# Fitting a helical minibinder to a bacterial transcriptional regulator

A binder at this site had to cover hydrophobic side chains spread over strands, a helix and loops, while accommodating the polar backbone groups exposed among them. The target was a DNA-binding transcriptional regulator from the Terrabacteria group, possibly a single domain of it, and the binder was a 64-residue minibinder.

Target sequence: MTGKERRRRIVSLLSGARGTLTGAGLAQSCEVSRQVIVQDMALLKAEGVEILSTNRGYCLAPPSNARPRRLIKVRHDASQVAEELNLIVDLGGTVEDTVVNHHSYGRLCAPLNVSSRRDVRRFVEGLASSRSSLLSGITSGYHFHHVSAPDEGVLDEIETELGRRGFLASRTAWELESTLA

Starting binder: SIDALEEFFLSVKLPPELFRAAMKVLEVMRDMERNGGDEEEVEQVRYLADILYYLAEEARRRQQ

Structure prediction before any mutation:
């Protein structure tokens, strides 16, 4: 196996892993010394492969085409749903879901993938027109969204504007523990 | 009622993840009815149920 073939295999192994892989484990899988694996990691990083080196081993950073993503706590009443969502999409964000985190029941979520004013209008009008008599009225409250954006700067701007408009809410201590994902 | 909402979700061929989310939310709503939930927390869960209902209606519409 050439060094180039070995490095391709290392990337494949890291891509398939659910967590970190140890240098010793990679050395065994590739039938080389741990020192060769260390050198391979340096070469892969130099080639632009985003490898995270930790005290537990190696893993790939999220793909560069993956949009940065943030879990943001919000509060608004039912009349403000379109305004809040439009603020996010107008700045270039995508609202991926709505999440309710509960201390006893855990995380409850519904996917959305709203990324334009047209998506917001479809959602808000659809929600209003498709409601059953069993679930009368839209109520206000606290919830979270996973918001993705082209870069971290856009996410910062979104949070700043949500705060300025009074939509941003603070997390409690237990929410900080339960909402990290 | 929660039973009527459950019947609706069962009547639509939903993606597995959406179905699991809907059933979990209904389970939580039933538990809150039995044990009494904080009004704000009940409203949060109900809002999520409204979203899931809308998504199920959209899925049903696409199957036609």
């Amino acid at each position: 196996m050439t060094g180039k073939e070995r490095r391709r295999r290392i990337v494949s192994l890291l891509s398939g892993a659910r967590g970190t892989l140890t240098g010793a484990g990679l050395a065994q899988s590739c039938e080389v010394s741990r020192q060769v694996i260390v050198q391979d990691m340096a070469l892969l990083k130099a080639e632009g492969v985003e490898i995270l080196s930790t005290n537990r081993g190696y893993c790939l950073a999220p793909p560069s085409n993956a949009r940065p993503r943030r879990l943001i706590k919000v509060r608004h009443d039912a009349s403000q749903v379109a305004e809040e969502l439009n603020l996010i999409v107008d700045l270039g964000g995508t609202v991926e879901d709505t999440v309710v985190n509960h201390h006893s029941y855990g995380r409850l979520c519904a996917p959305l993938n709203v990324s334009s004013r047209r998506d917001v209008r479809r959602f808000v009008e659809g929600l209003a027109s498709s409601r059953s008599s069993l679930l009368s009225g839209i109520t206000s409250g606290y919830h979270f969204h996973h918001v993705s954006a082209p870069d971290e700067g856009v996410l910062d701007e979104i949070e700043t504007e949500l705060g300025r408009r009074g939509f941003l809410a603070s997390r409690t201590a237990w929410e900080l523990e339960s909402t990290l994902a | 009622s929660i039973d009527a909402l459950e019947e609706f979700f069962l009547s639509v061929k939903l993606p597995p993840e959406l179905f699991r989310a809907a059933m979990k939310v209904l389970e939580v709503m039933r538990d809150m009815e039995r044990n009494g939930g904080d009004e704000e927390e009940v409203e949060q869960v109900r809002y999520l149920a409204d979203i899931l209902y809308y998504l199920a209606e959209e899925a049903r519409r696409r199957q036609q």

All structures and binding effects were computed, and none was measured. Each mutant was made from the running best and compared with it. Below, residues numbered up to 64 belong to the binder, and higher numbers to the target.

## Mutant 1: Lys24Arg and Leu55Gln

Lys24Arg with Leu55Gln gave a better predicted binder. In helix 2, Arg24 kept lysine's contact with target Leu108 and added a hydrogen bond to the backbone of Tyr105. In helix 3, Leu55 had rested against Pro111, whereas Gln55 hydrogen-bonded to the backbone of Pro111 and Leu112. Satisfying exposed backbone plausibly helped, although neither edit was tested alone. Both entered the running best.

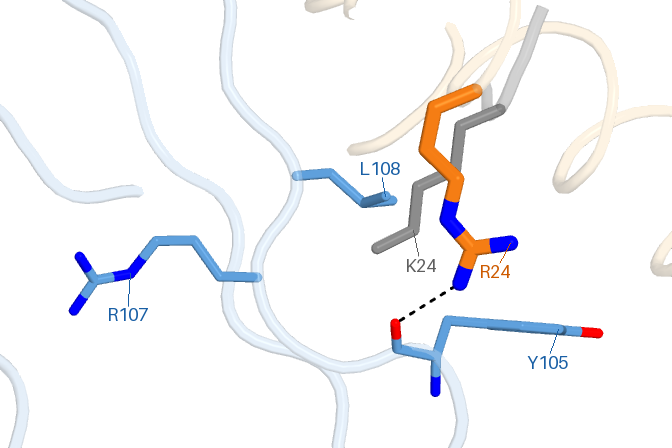
Lys24Arg beside target Tyr105, Arg107 and Leu108, with the old side chain gray, the new one orange and target residues blue. These views use one predicted model apiece and draw its polar contacts as dashes; the description keeps to bonds found in a majority of the models.

## Mutant 2: Ala21His

With Ala21His, the design ranked higher. Alanine in helix 2 had only grazed target Cys109, while the histidine ring lay against both Cys109 and Pro111. The larger side chain probably covered strand surface that a methyl group could not reach. His21 was carried forward.

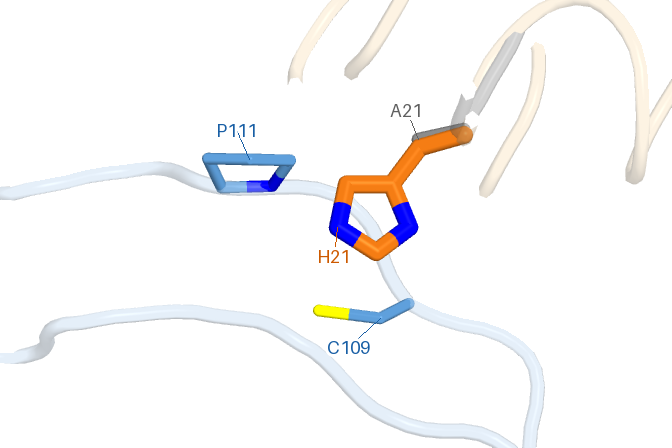
Ala21His with target Cys109 and Pro111.

## Mutant 3: Ala59Glu

Ala59Glu left the ranking about level and was not kept. Neither residue, late in helix 3, made lasting contact with the target, so the new charge had no evident partner there.

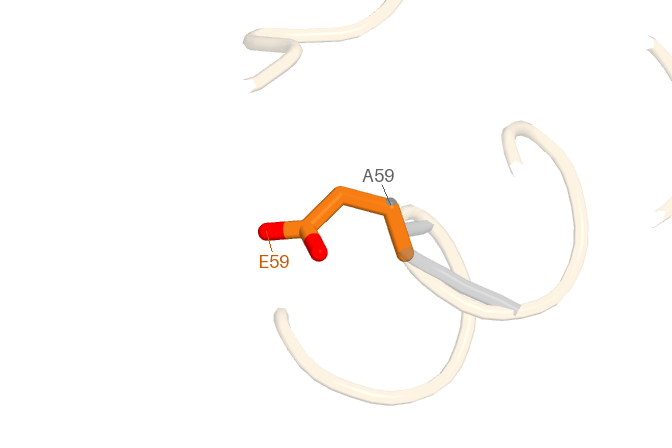
Ala59Glu, with the old binder laid onto the new pose and no target residue close enough to draw.

## Mutant 4: Phe19Met

The predicted effect of Phe19Met was neutral, and Phe19 stayed. Neither the ring nor the flexible thioether engaged the target consistently from this helix 2 position.

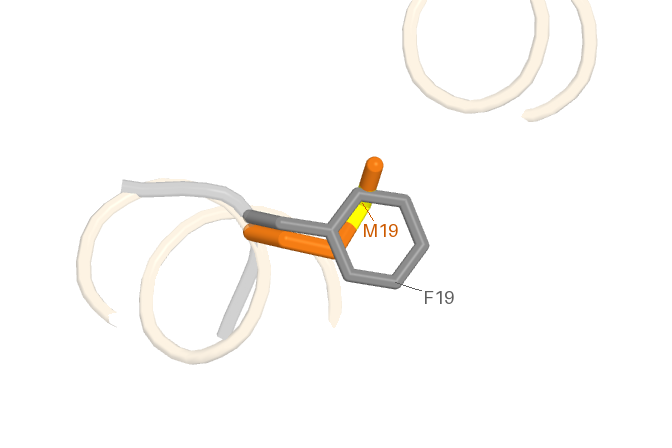
Phe19Met, with no target residue near enough to show.

## Mutant 5: Gln44Tyr and Gln55Asn

Together, Gln44Tyr and Gln55Asn came out behind in the prediction. In helix 3, Gln44 had touched target Val100 and hydrogen-bonded to the Tyr142 backbone. Tyrosine met Val100 and Gly141 but lost that bond. Asn55, one methylene shorter than glutamine, still bonded to the Pro111 backbone but no longer to Leu112. Either loss could have mattered, and both glutamines were retained.

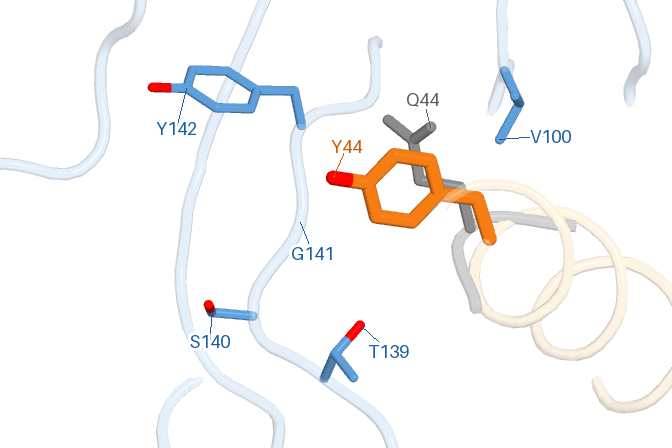
Gln44Tyr among target Val100, Thr139, Ser140, Gly141 and Tyr142.

## Mutant 6: Leu18Met

Leu18Met ranked about the same and was set aside. Leucine in helix 2 had sat against target Pro111, which methionine only brushed, suggesting that this contact contributed little.

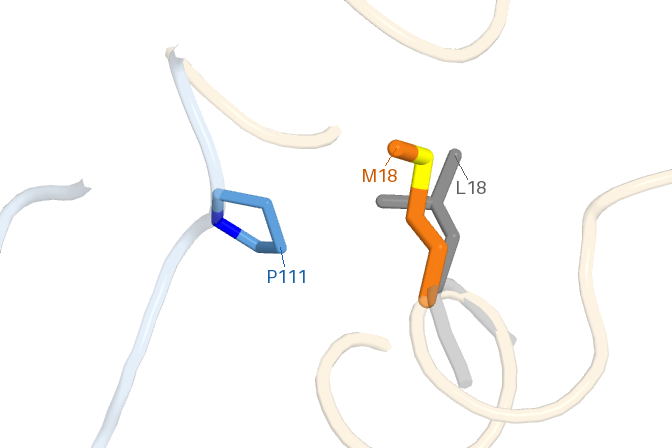
Leu18Met next to target Pro111.

## Mutant 7: Leu52Val

Leu52Val made a poorer predicted binder, so Leu52 remained. Both residues contacted target Ala110 from helix 3, and the contacts alone did not explain the drop. Valine is shorter and less suited to helices, either of which might have contributed.

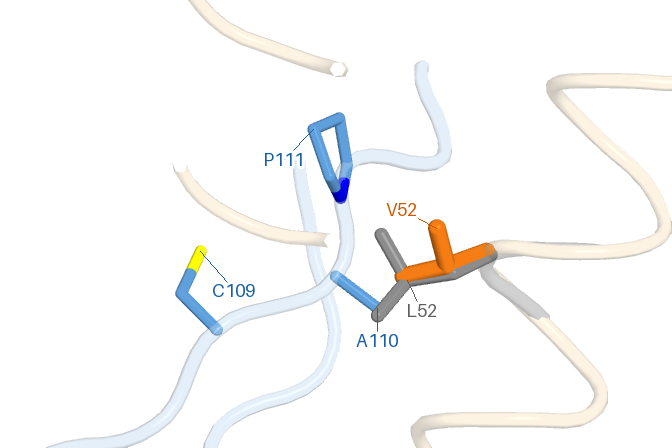
Leu52Val facing target Cys109, Ala110 and Pro111.

## Mutant 8: Ile51Met

The predicted effect of Ile51Met was negative. Methionine reached the same target residues as isoleucine: Thr98, Ala110, Leu112 and Phe123. Nearby in helix 3, however, Tyr47 lost Thr98 and Leu48 lost Ala110. The compact, branched isoleucine may have fitted this largely hydrophobic hollow better than a long, flexible chain, and it was kept.

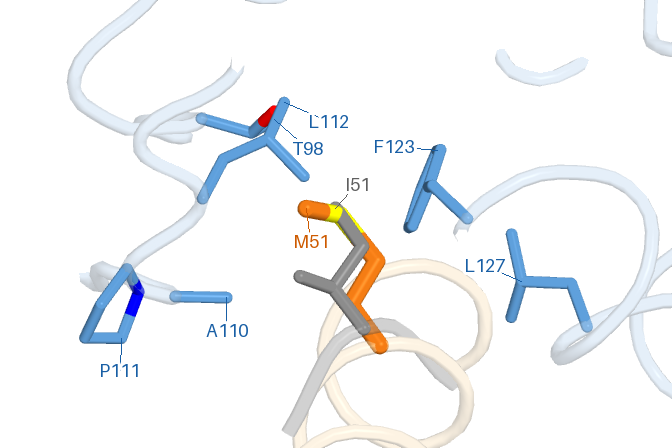
Ile51Met surrounded by target Thr98, Ala110, Pro111, Leu112, Phe123 and Leu127.

## Mutant 9: Leu48Ala and Asp50His

The mutant carrying Leu48Ala and Asp50His ranked lower. Leu48 had spanned target Thr98, Val100, Leu108 and Ala110, a surface that alanine scarcely reached. His50 extended aspartate's Leu135 contact to Leu127 and Ile138 and bonded to the Leu135 backbone. Elsewhere, hydrogen bonds from Glu41 to His102 and from Gln44 to the Tyr142 backbone disappeared. Removing leucine's bulk was a likely cause, though the paired edits could not be separated. Neither was adopted.

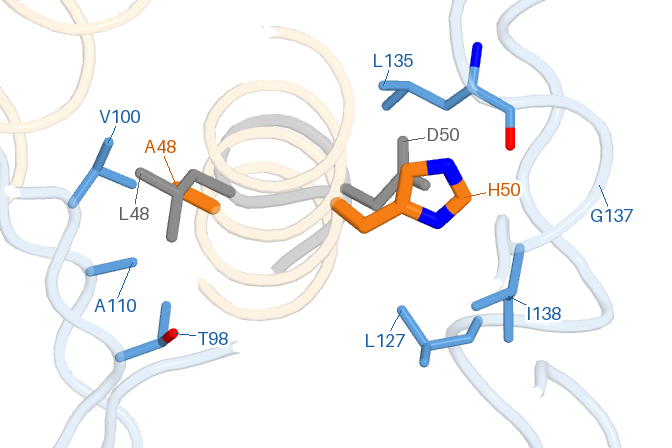
Leu48Ala and Asp50His with target Thr98, Val100, Ala110, Leu127, Leu135 and Ile138.

## Mutant 10: Ser1Gln and His21Trp

Ser1Gln plus His21Trp came out level in the prediction and was not carried forward. At the N-terminus, glutamine skimmed target Leu134 just as serine had. Trp21 added Arg107 and Leu108 to histidine's contacts, but Leu18 lost Pro111 and Arg24 lost Leu108. The larger ring may simply have taken over surface from its neighbours.

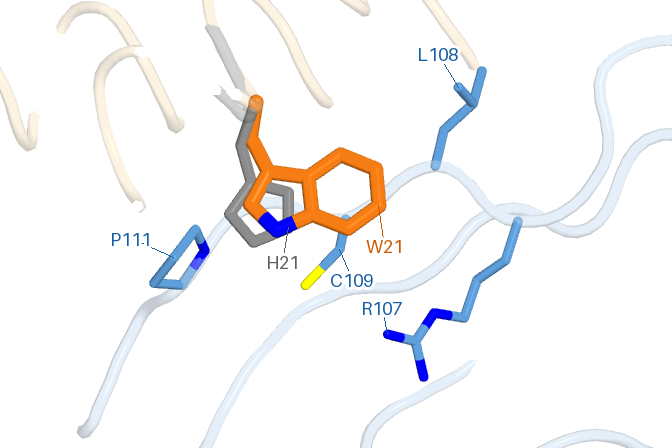
His21Trp along target Arg107, Leu108, Cys109 and Pro111.

## Mutant 11: Ser1Arg

Ser1Arg made no appreciable predicted difference, and Ser1 stayed. Arginine lay against target Leu134 more fully than serine had, but a loop-to-loop contact at the chain's end apparently offered little.

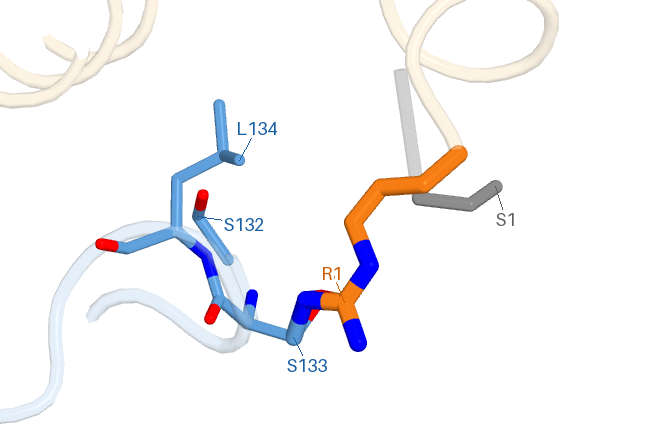
Ser1Arg near target Ser132, Ser133 and Leu134.

## Mutant 12: Tyr53Trp

After Tyr53Trp, the ranking was essentially unchanged. Tyrosine in helix 3 had touched target Ser130 and Leu135, while tryptophan kept only Ser130. The bigger ring found no new partner and was not retained.

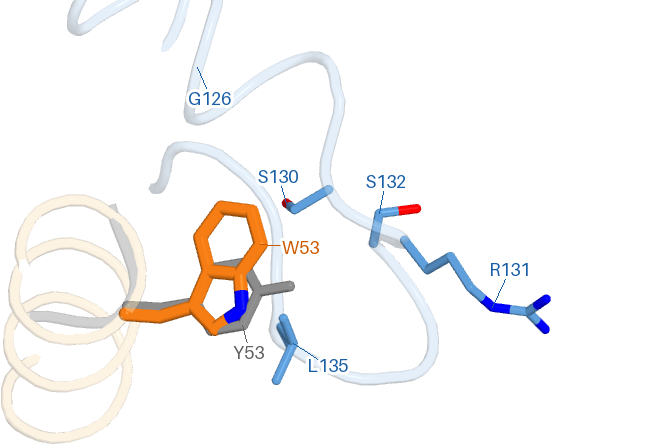
Tyr53Trp with target Gly126, Ser130, Arg131, Ser132 and Leu135.

## Mutant 13: Ile2Leu

Ile2Leu was neither a better nor a poorer predicted binder, so Ile2 remained. Neither isomer held a contact with the target from the N-terminal loop.

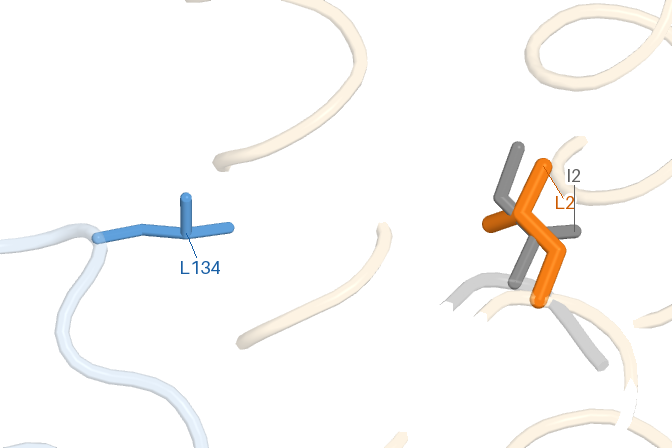
Ile2Leu in the vicinity of target Leu134.

## Mutant 14: Ile51Tyr

Ile51Tyr came out far behind in the prediction and was discarded. Tyrosine kept target Leu112 and Phe123 but lost isoleucine's contacts with Thr98 and Ala110 on the strands. Gln55 also lost its bond to Leu112, and Leu18 left Pro111. The rigid, hydroxyl-tipped ring probably could not settle into the hollow. Together with the methionine result, this suggested that shape mattered here as well as hydrophobicity.

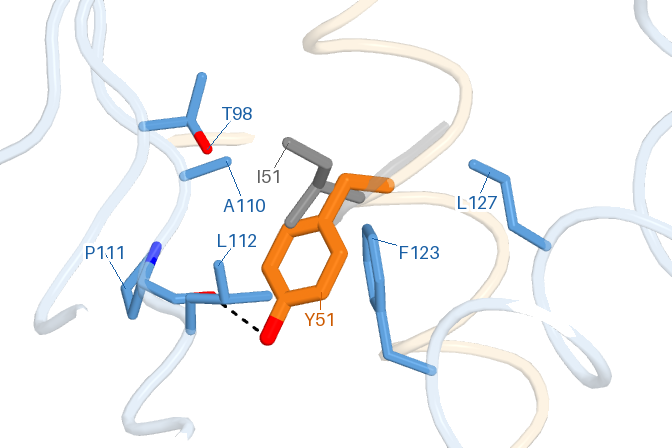
Ile51Tyr amid target Thr98, Ala110, Pro111, Leu112, Phe123 and Leu127.

## Mutant 15: Arg46Lys

The predicted effect of Arg46Lys was negligible, and Arg46 was kept. This helix 3 edit preserved the positive charge and turned a glancing contact with target Leu134 into a fuller one, while Asp50 gained a hydrogen bond to Ser132. Such peripheral gains seemed to count for little.

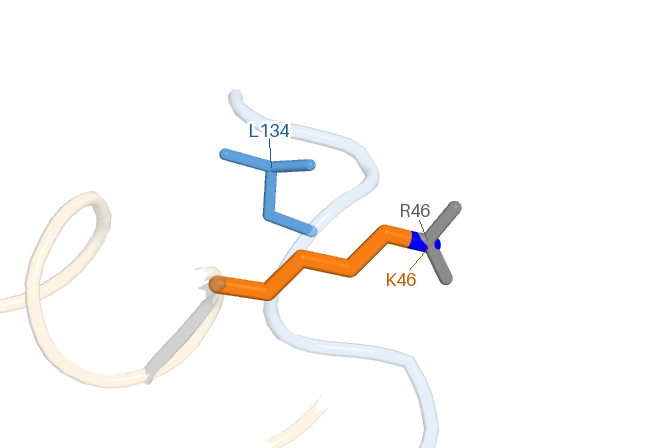
Arg46Lys beside target Leu134.

## Mutant 16: Tyr54Ile

Tyr54Ile ranked alongside the running best without replacing it. From helix 3, tyrosine had covered Arg122, Phe123 and Gly126 on the target helix, and isoleucine traded Arg122 for Leu127. Gln55 lost its backbone bonds, while Asp50 gained a bond to Ser130 and Tyr47 reached Leu127. Either these changes offset one another or the Gln55 bonds were not essential.

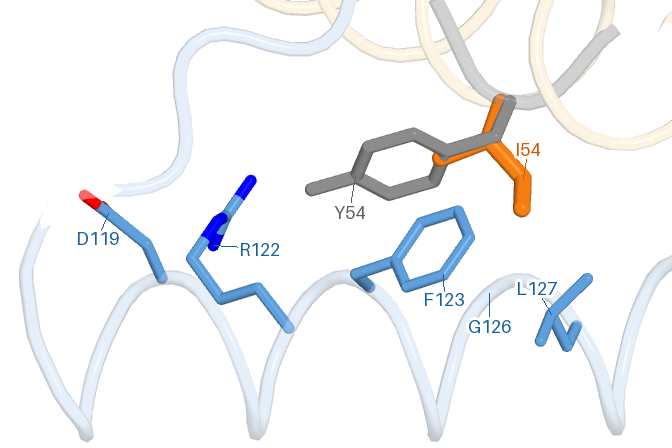
Tyr54Ile against target Asp119, Arg122, Phe123, Gly126 and Leu127.

## Mutant 17: Asp50Ala and Tyr53Arg

Combining Asp50Ala with Tyr53Arg came out ahead in the prediction. Ala50 kept aspartate's contact with target Leu135. Arg53 gave up tyrosine's contact with Leu135 and only skimmed Ser130, so added contacts did not explain the gain. Replacing a carboxylate beside a leucine with small, helix-favoring alanine may have helped, but neither edit was isolated. Both joined the running best.

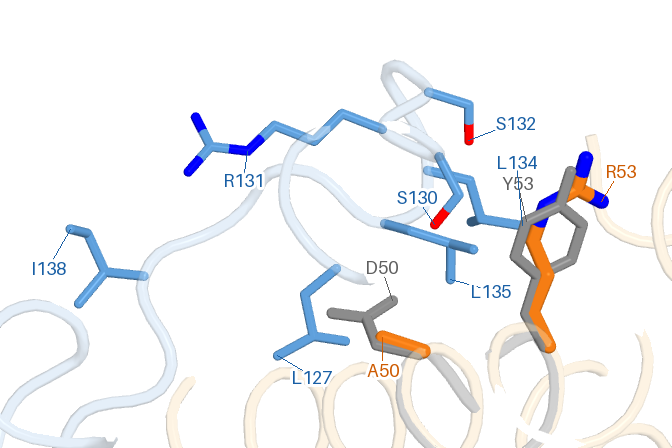
Asp50Ala and Tyr53Arg near target Leu127, Ser130, Arg131, Ser132, Leu134, Leu135 and Ile138.

## The final design

Mutant 17 was the best design overall, carrying Ala21His, Lys24Arg, Asp50Ala, Tyr53Arg and Leu55Gln. It ranked far higher than the starting binder, and its interface was predicted with confidence.

Final binder: SIDALEEFFLSVKLPPELFRHAMRVLEVMRDMERNGGDEEEVEQVRYLAAILRYQAEEARRRQQ

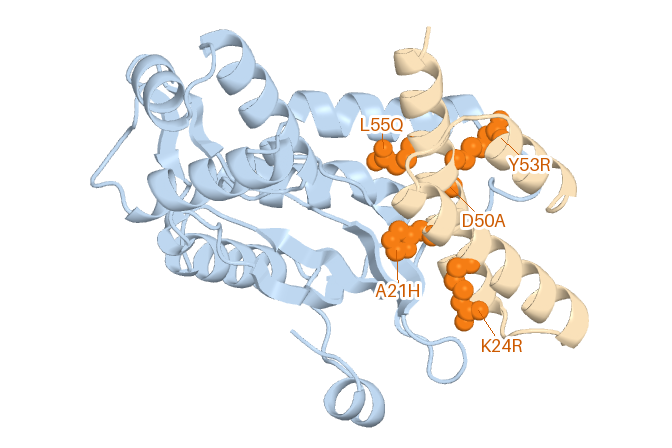
The final complex, with the target pale blue, the binder pale orange and side chains that differ from the start as orange spheres.

## What this target wants from a binder

The predictions favored an aliphatic centre on binder helix 3: Ile51 between target Thr98, Ala110 and Phe123, Leu52 against Ala110 and, on the evidence of a paired edit, Leu48 across the strands. They disfavored methionine and especially tyrosine at 51, valine at 52, and probably alanine at 48.

Around that centre, they favored a ring such as His21 over target Cys109 and Pro111, and long polar side chains able to reach target backbone, namely Arg24, Gln44 and Gln55, although these polar positions were only edited in pairs. Beside target Leu135 and Ser130, the preferred combination was Ala50 with Arg53. Position 54 accepted either tyrosine or isoleucine against the target helix.

Edits at binder positions 1, 2, 18, 19, 46 and 59 brought no predicted benefit. Overall, the predictions favored preserving the shape of the hydrophobic centre over collecting extra contacts at its fringe.